# Substitutions in an antibody Fv against QnrB4

The target is the pentapeptide repeat domain of QnrB4 from Escherichia coli.

Target sequence: TFFNCDFSGADLSGTEFIGCQFYDRESQKGCNFSRANLKDAIFKSCDLSMADFRNINALGIEIRHCRAQGSDFRGASFMN

Starting heavy and light chains, each numbered sequentially: VH: EVTLKESGPALVKPTQTLTLTCTFSGFSLSTHPKGIGWIRQPPGKALEWLANIYYDDDKDYNPSLKNRLTISKDTSKNQVVLTMTNMDPVDTATYYCARIYGIRMDVWGQGTMVTVSS VL: DIQMTQSPSSLSASVGDRVTITCLASEDIIIFLAWYQQKPGKAPKLLIYAASTLASGVPSRFSGSGSGTDYTLTISSLQPEDFATYYCQQILGSSWTFGGGTKVEIK

A model of the two together, with the target as the first chain:
Amino acid sequence: TFFNCDFSGADLSGTEFIGCQFYDRESQKGCNFSRANLKDAIFKSCDLSMADFRNINALGIEIRHCRAQGSDFRGASFMN
Amino acid sequence: EVTLKESGPALVKPTQTLTLTCTFSGFSLSTHPKGIGWIRQPPGKALEWLANIYYDDDKDYNPSLKNRLTISKDTSKNQVVLTMTNMDPVDTATYYCARIYGIRMDVWGQGTMVTVSS
Amino acid sequence: DIQMTQSPSSLSASVGDRVTITCLASEDIIIFLAWYQQKPGKAPKLLIYAASTLASGVPSRFSGSGSGTDYTLTISSLQPEDFATYYCQQILGSSWTFGGGTKVEIK
């Protein structure tokens, strides 16, 4: 469980997140991944609601069976 | 160069089981973020998604057809197999396989026409 | 299951026209929307994914926009080779649903 986490600017390349809670229902806040390196990262069966994915490196990212309502992908790069 | 080719019977009879094979080259279905999807298109109609299989053997099926579809892979042969039971004339369509790369279907096979008729 | 409503179902246009095609998702799909071009007798070709990211080798006259439930494909200046049927597809849900298609014909 990752409530109110700040992963901004982090190098998370190749990281696998399976069954993770990134959304805090009490505060209605998602985690901050802005500017993170998420190259080849995998999110499977996660709650990514309200997460900040602005300006991430998303080359090769997989997002499967996730809740992502309200998340923000502005500026994300999906290609080299 | 990434290529995919569908193979299987051009004609099946109602109630028979259809088996289609997608043979691909130029990539391996053993590593992230790759998968294979199947899509069909009845003559003159819209595309309809059928099933996905991923490198990690995760699978998703069209819920309206779930009881009729089975997808499997043989990574050593670069093949994915789709089986569809209890075929009916309404299943007449061109069947495509396509490579999944992360969040996109980027390369498609040429398609194979399957006619279901008595 | 997420439904995609694509409009118009067909349109007629001249070379040089600006063409706009829309897709409406039955629920929020964030940006997980792809656009395809299909010519008669051919497999679909990916144009755009993640709502606005151009696929490799696709001419810059094609652009995509939108988020949430409303999405648009725009061809800024229609060329002879652009007469085709266009499909949207959502890839967020467990079922990767296509729209009904838009046939773009020569006027």

Every structure and binding outcome described here comes from computational prediction rather than measurement.

## Design 1: heavy Tyr54Thr + light Phe32Val

Should heavy Tyr54Thr + light Phe32Val be made, recognition of the target is predicted to deteriorate. In the starting antibody, which serves as the parent, heavy Tyr54 lies against target Arg64, and light Phe32 meets the hydrophobic side chains of target Ile63 and Phe73.

The variant cannot be placed reliably on the target, so its contacts are unknown. Trading two aromatic rings for short branched side chains probably removes useful packing, though neither substitution can be blamed separately. The parent stays.

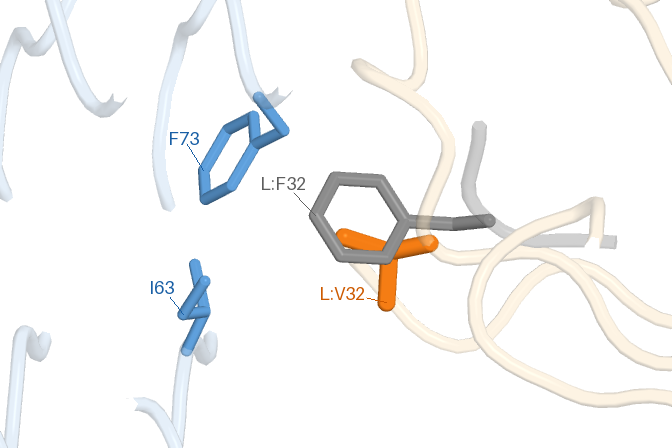
Light Phe32Val beside target Ile63 and Phe73, with the old side chain gray, the new one orange and target residues blue. Here and below, any dashes link polar atoms that lie close in one sampled model; the description keeps to bonds found in a majority of the models.

## Design 2: heavy Pro33His + heavy Asp58Glu

For predicted binding, heavy Pro33His + heavy Asp58Glu is neutral. Heavy Pro33 rests against target Glu62, which the histidine only grazes. Heavy Glu58, one methylene longer than aspartate, keeps the salt bridge to target Arg64, packs against it and target His65, and hydrogen-bonds to the latter.

Meanwhile, heavy His32 loses contacts with target Asp40 and Ile42, so gains and losses may cancel. Neither substitution is kept.

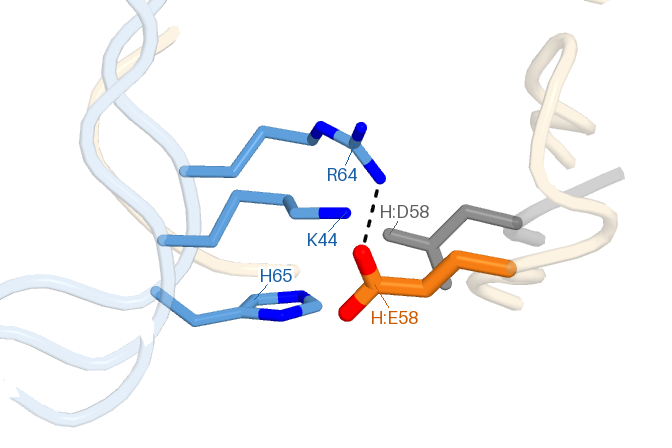
Heavy Asp58Glu with target Lys44, Arg64 and His65.

## Design 3: heavy Asp58Glu

Here heavy Asp58Glu is assessed alone, and its computed binding is on par with the parent's. The glutamate again preserves the salt bridge to target Arg64 and reaches target His65, while heavy His32 gives up hydrogen bonds elsewhere. Either acid seems to suit this basic patch, and the parent is unchanged.

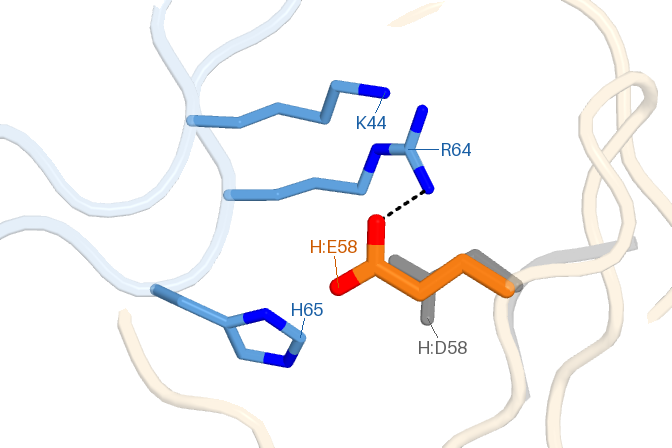
Heavy Asp58Glu alone, near target Lys44, Arg64 and His65.

## Design 4: heavy Pro33Tyr

Under heavy Pro33Tyr, predicted affinity holds steady. Where the proline contacts target Glu62, the tyrosine lies against target Asp40. Neighboring heavy His32 leaves that aspartate and engages target Glu16 instead. The large ring appears to redistribute the contacts of CDR-H1 without net benefit, and it is not adopted.

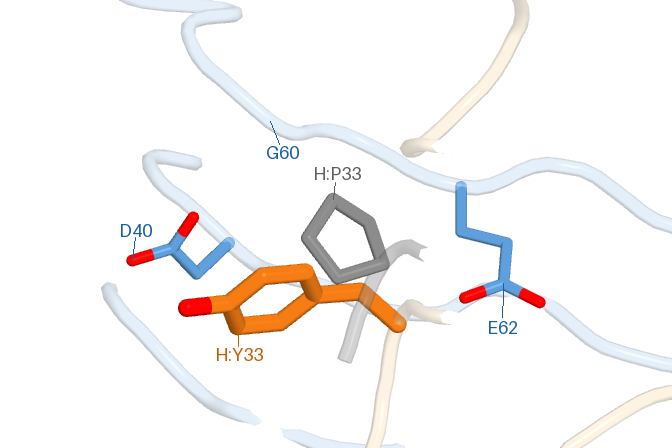
Heavy Pro33Tyr among target Asp40, Gly60 and Glu62.

## Design 5: heavy Pro33His + heavy Gly102Ser

The heavy Pro33His + heavy Gly102Ser form is predicted to grip the target far more tightly. Heavy His33 keeps the proline's contact with target Glu62 and adds target Ile42. In CDR-H3, heavy Gly102 only skims target Ile61 and Glu62, whereas serine sits against target Gly60 and hydrogen-bonds to the backbone of target Ile61. Heavy Tyr55 also gains a hydrogen bond to target Arg64, although heavy His32 loses contacts.

A small polar side chain is well suited to exposed backbone. Since the histidine brings no gain in Design 2, the serine plausibly matters, but it is not tested alone and the two may cooperate. This design becomes the parent.

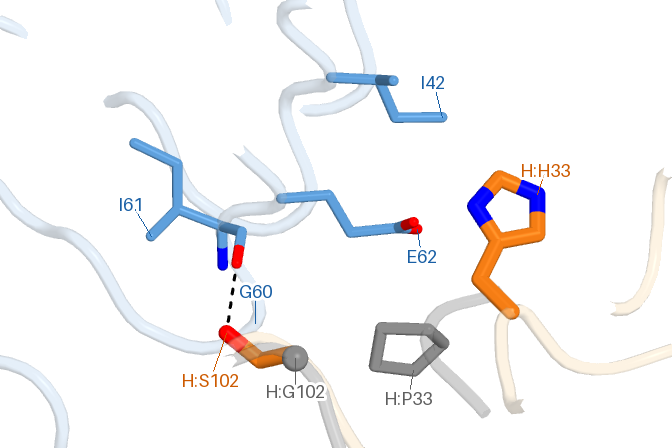
Heavy Pro33His + heavy Gly102Ser with target Ile42, Gly60, Ile61 and Glu62.

## Design 6: heavy Tyr54Phe + heavy Asp58Glu

Should heavy Tyr54Phe + heavy Asp58Glu be made, recognition is expected to continue essentially unaltered. Phenylalanine leans on target Arg64 just as tyrosine does, suggesting that the hydroxyl is dispensable. The glutamate retains the salt bridge and again adds contacts with target His65, while heavy Tyr55 loses its bond to target Arg64. The parent is retained.

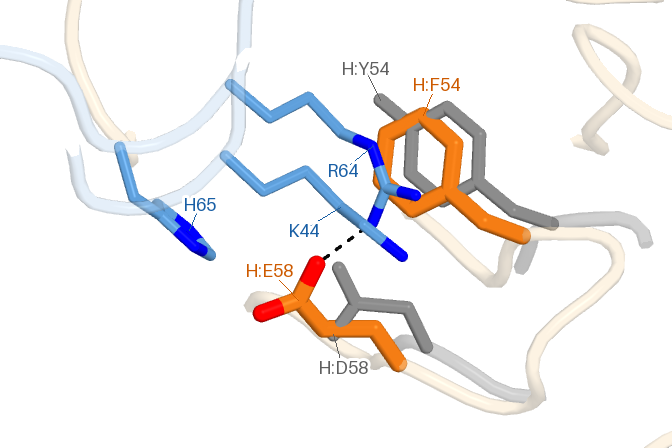
Heavy Tyr54Phe + heavy Asp58Glu beside target Lys44, Arg64 and His65.

## Design 7: heavy Tyr55Ala

For modelled binding, heavy Tyr55Ala is slightly detrimental. This CDR-H2 tyrosine packs against target Glu62 and hydrogen-bonds to both it and target Arg64, whereas alanine makes no lasting contact. New interactions elsewhere, including a salt bridge from heavy Asp58 to target Lys44, may cushion the loss. The tyrosine stays.

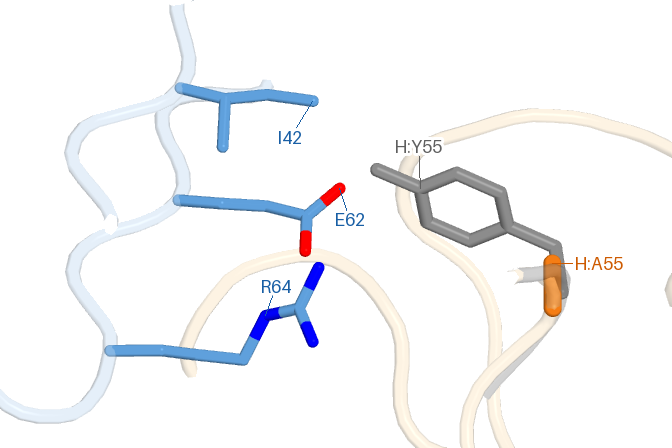
Heavy Tyr55Ala with target Ile42, Glu62 and Arg64.

## Design 8: light Ile30Val

The variant assessed here is light Ile30Val, and its predicted binding is stronger than the parent's. This CDR-L1 position contacts target Ala68 and Phe73 with either side chain, and nearby light Asp28 now touches target Gln69.

Removing one carbon may let the loop settle more comfortably while preserving hydrophobic contact, though such similar contacts explain the gain only in part. The valine is carried forward in the new parent.

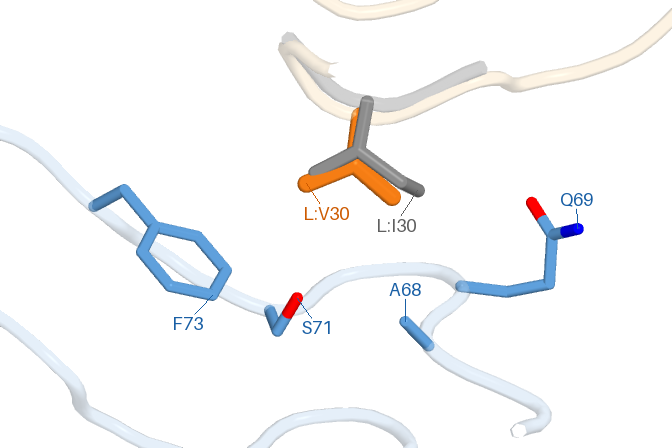
Light Ile30Val near target Ala68, Gln69, Ser71 and Phe73.

## Design 9: light Thr53Leu

Under light Thr53Leu, computed affinity goes down slightly. The CDR-L2 threonine touches target Met79, but leucine contacts target Phe78 instead. Light Tyr49 loses its hydrogen bond to the backbone of that phenylalanine, and heavy His33 loses contacts with target Ile42 and Glu62. Even on a hydrophobic patch, a larger nonpolar residue can apparently unsettle the fit. The threonine remains.

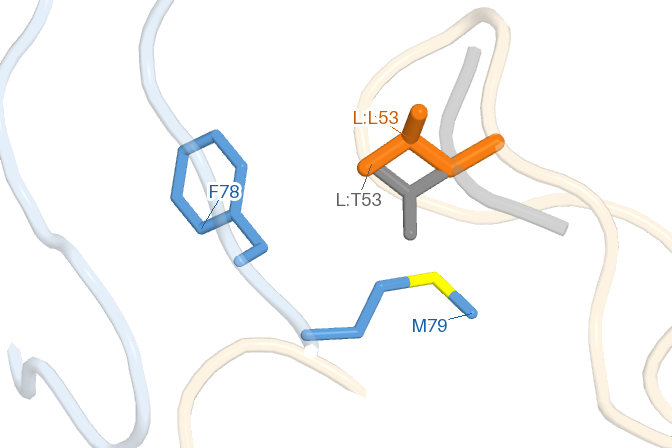
Light Thr53Leu beside target Phe78 and Met79.

## Design 10: light Val30Tyr

The light Val30Tyr form is predicted to hold the target far less tightly. Tyrosine keeps the valine's contact with target Ala68 and hydrogen-bonds to the backbone and side chain of target Gln69, but gives up target Phe73. Across the interface, heavy Tyr55 loses its bonds to target Glu62 and Arg64.

With valine ahead of isoleucine and tyrosine far behind valine, the site seems to prefer a compact nonpolar residue, and new hydrogen bonds do not make up for excess bulk. The parent keeps valine.

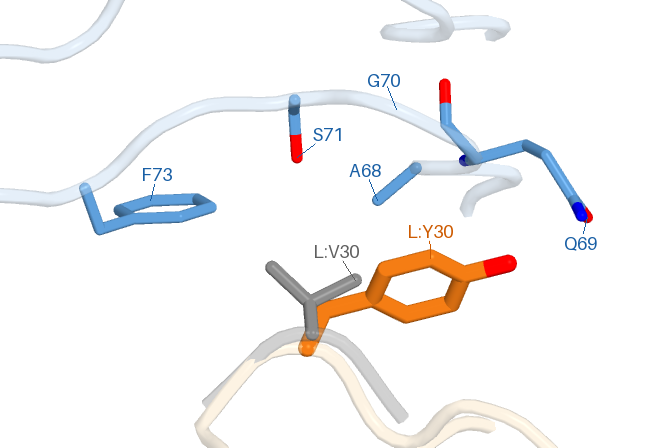
Light Val30Tyr with target Ala68, Gln69, Gly70, Ser71 and Phe73.

## Design 11: heavy His32Arg

Should heavy His32Arg be made, recognition is predicted to improve slightly. In the current parent, heavy His32 only brushes target Glu16 and Ile42. Arginine lies along that isoleucine and hydrogen-bonds to the backbones of target Gly14 and Asp40.

Although the surroundings are acidic, no salt bridge appears, so the benefit may come from arginine's reach and its several hydrogen-bond donors. This design becomes the parent.

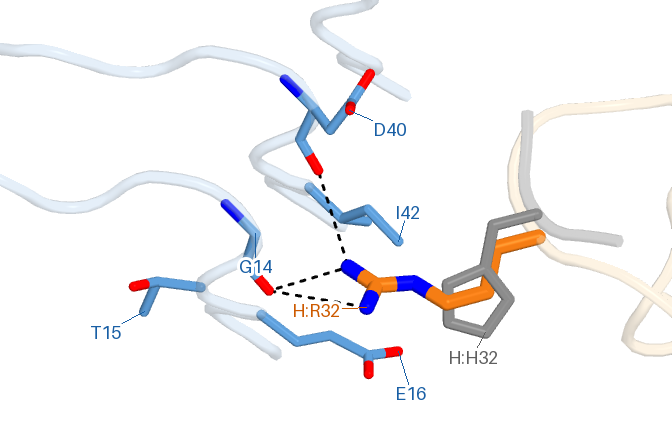
Heavy His32Arg among target Gly14, Thr15, Glu16, Asp40 and Ile42.

## Design 12: light Ser94His

For predicted binding, light Ser94His is neutral. The CDR-L3 serine hardly reaches target His65, while histidine both packs against it and forms a hydrogen bond. Heavy Asp60, however, loses its packing on the same residue, so one partner may simply replace another. The substitution is left out.

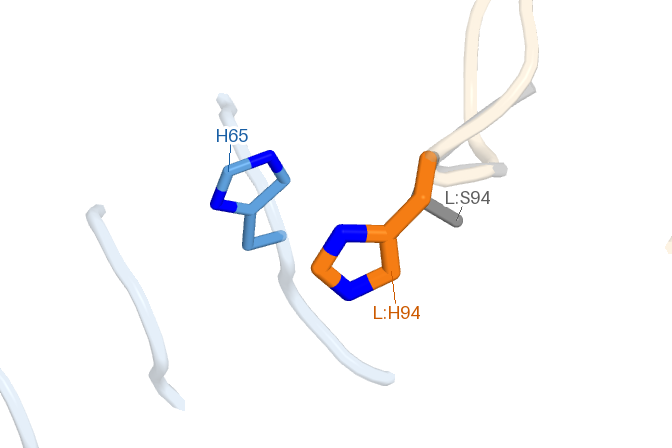
Light Ser94His next to target His65.

## Design 13: heavy Asp56Glu + light Tyr49Trp

It is heavy Asp56Glu + light Tyr49Trp that is assessed here, and its modelled binding roughly matches the parent's. Either acid at heavy position 56 forms salt bridges with target Lys44 and Arg64. In the light framework, tryptophan covers target Phe78 and adds target Met79, but lacks the tyrosine's hydrogen bond to the target backbone.

Heavy His33 and Tyr55 each lose a bond to target Glu62, perhaps offsetting the broader packing. The parent stands.

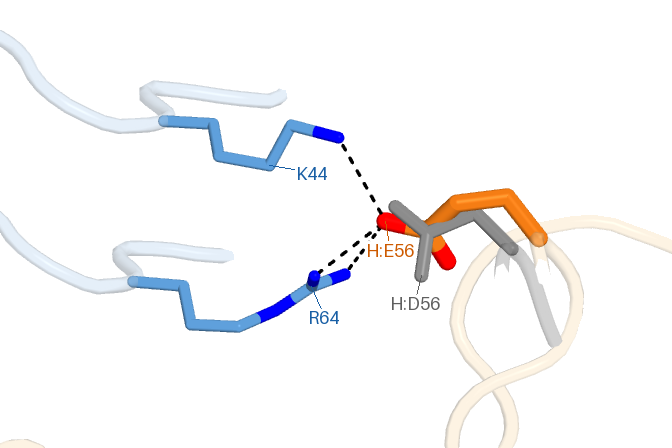
Heavy Asp56Glu with target Lys44 and Arg64.

## Design 14: heavy Asp58Gln

Under heavy Asp58Gln, expected affinity holds steady. The aspartate forms a salt bridge with target Arg64 and a hydrogen bond with target His65, while neutral glutamine hydrogen-bonds to and packs against both. Charge therefore seems optional here, possibly because heavy Asp56 already pairs with that arginine. The aspartate is retained.

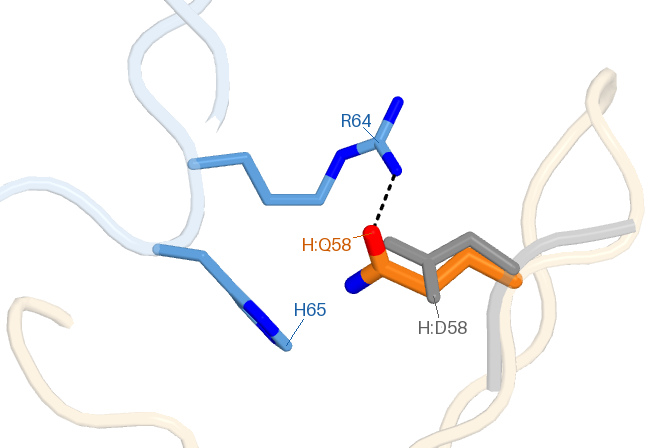
Heavy Asp58Gln beside target Arg64 and His65.

## Design 15: light Ile31Tyr

The light Ile31Tyr form is computed to grip the target less tightly. The CDR-L1 isoleucine spans target Phe73 and Phe78, whereas tyrosine meets only the first. Light Thr53 also loses target Phe78, and light Asp28 no longer packs against target Gln69. A branched aliphatic side chain probably fits these two rings better than a longer aromatic one does. The isoleucine stays.

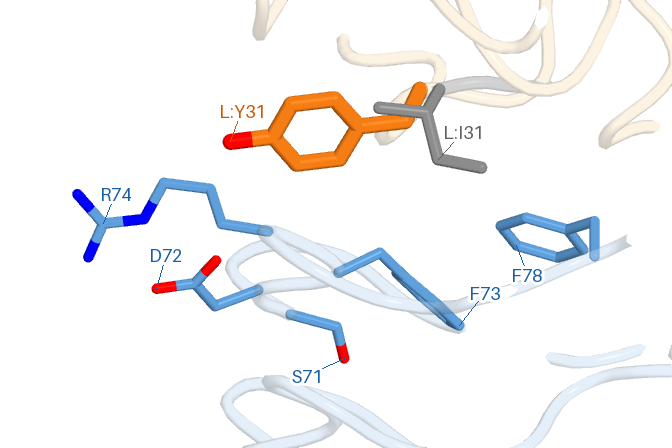
Light Ile31Tyr near target Ser71, Asp72, Phe73, Arg74 and Phe78.

## What the target asks of a binder

The best overall is Design 11, carrying heavy His32Arg + heavy Pro33His + heavy Gly102Ser + light Ile30Val. It is predicted to bind far better than the starting antibody, and its interface is modelled with confidence.

Final sequences: VH: EVTLKESGPALVKPTQTLTLTCTFSGFSLSTRHKGIGWIRQPPGKALEWLANIYYDDDKDYNPSLKNRLTISKDTSKNQVVLTMTNMDPVDTATYYCARIYSIRMDVWGQGTMVTVSS VL: DIQMTQSPSSLSASVGDRVTITCLASEDIVIFLAWYQQKPGKAPKLLIYAASTLASGVPSRFSGSGSGTDYTLTISSLQPEDFATYYCQQILGSSWTFGGGTKVEIK

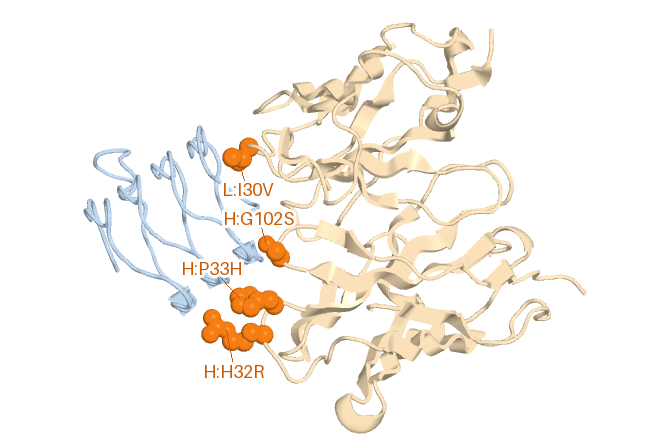
The whole final complex, with the target pale blue, the antibody pale orange and side chains that differ from the start as orange spheres.

On the heavy chain, the predictions favor polar side chains that reach the target's backbone: arginine at 32 for target Gly14 and Asp40, and histidine at 33 together with serine at 102 for target Asp40 and Ile61. Around target Lys44, Glu62, Arg64 and His65, they support an aromatic ring at heavy 54, tyrosine at heavy 55, either acid at heavy 56, and an acid or glutamine at heavy 58.

On the light chain, they favor closely fitted hydrophobic packing. Light Val30, Ile31 and Phe32 share target Phe73, while light Tyr49, Ala50 and Thr53 join heavy Ile103 around target Phe78.

The predictions discourage tyrosine at light 30 or 31, leucine at light 53, alanine at heavy 55, and removing the rings at heavy 54 and light 32 together. Extra contacts with target His65 bring no predicted gain, so each new interaction is best weighed against what the rest of the interface gives up.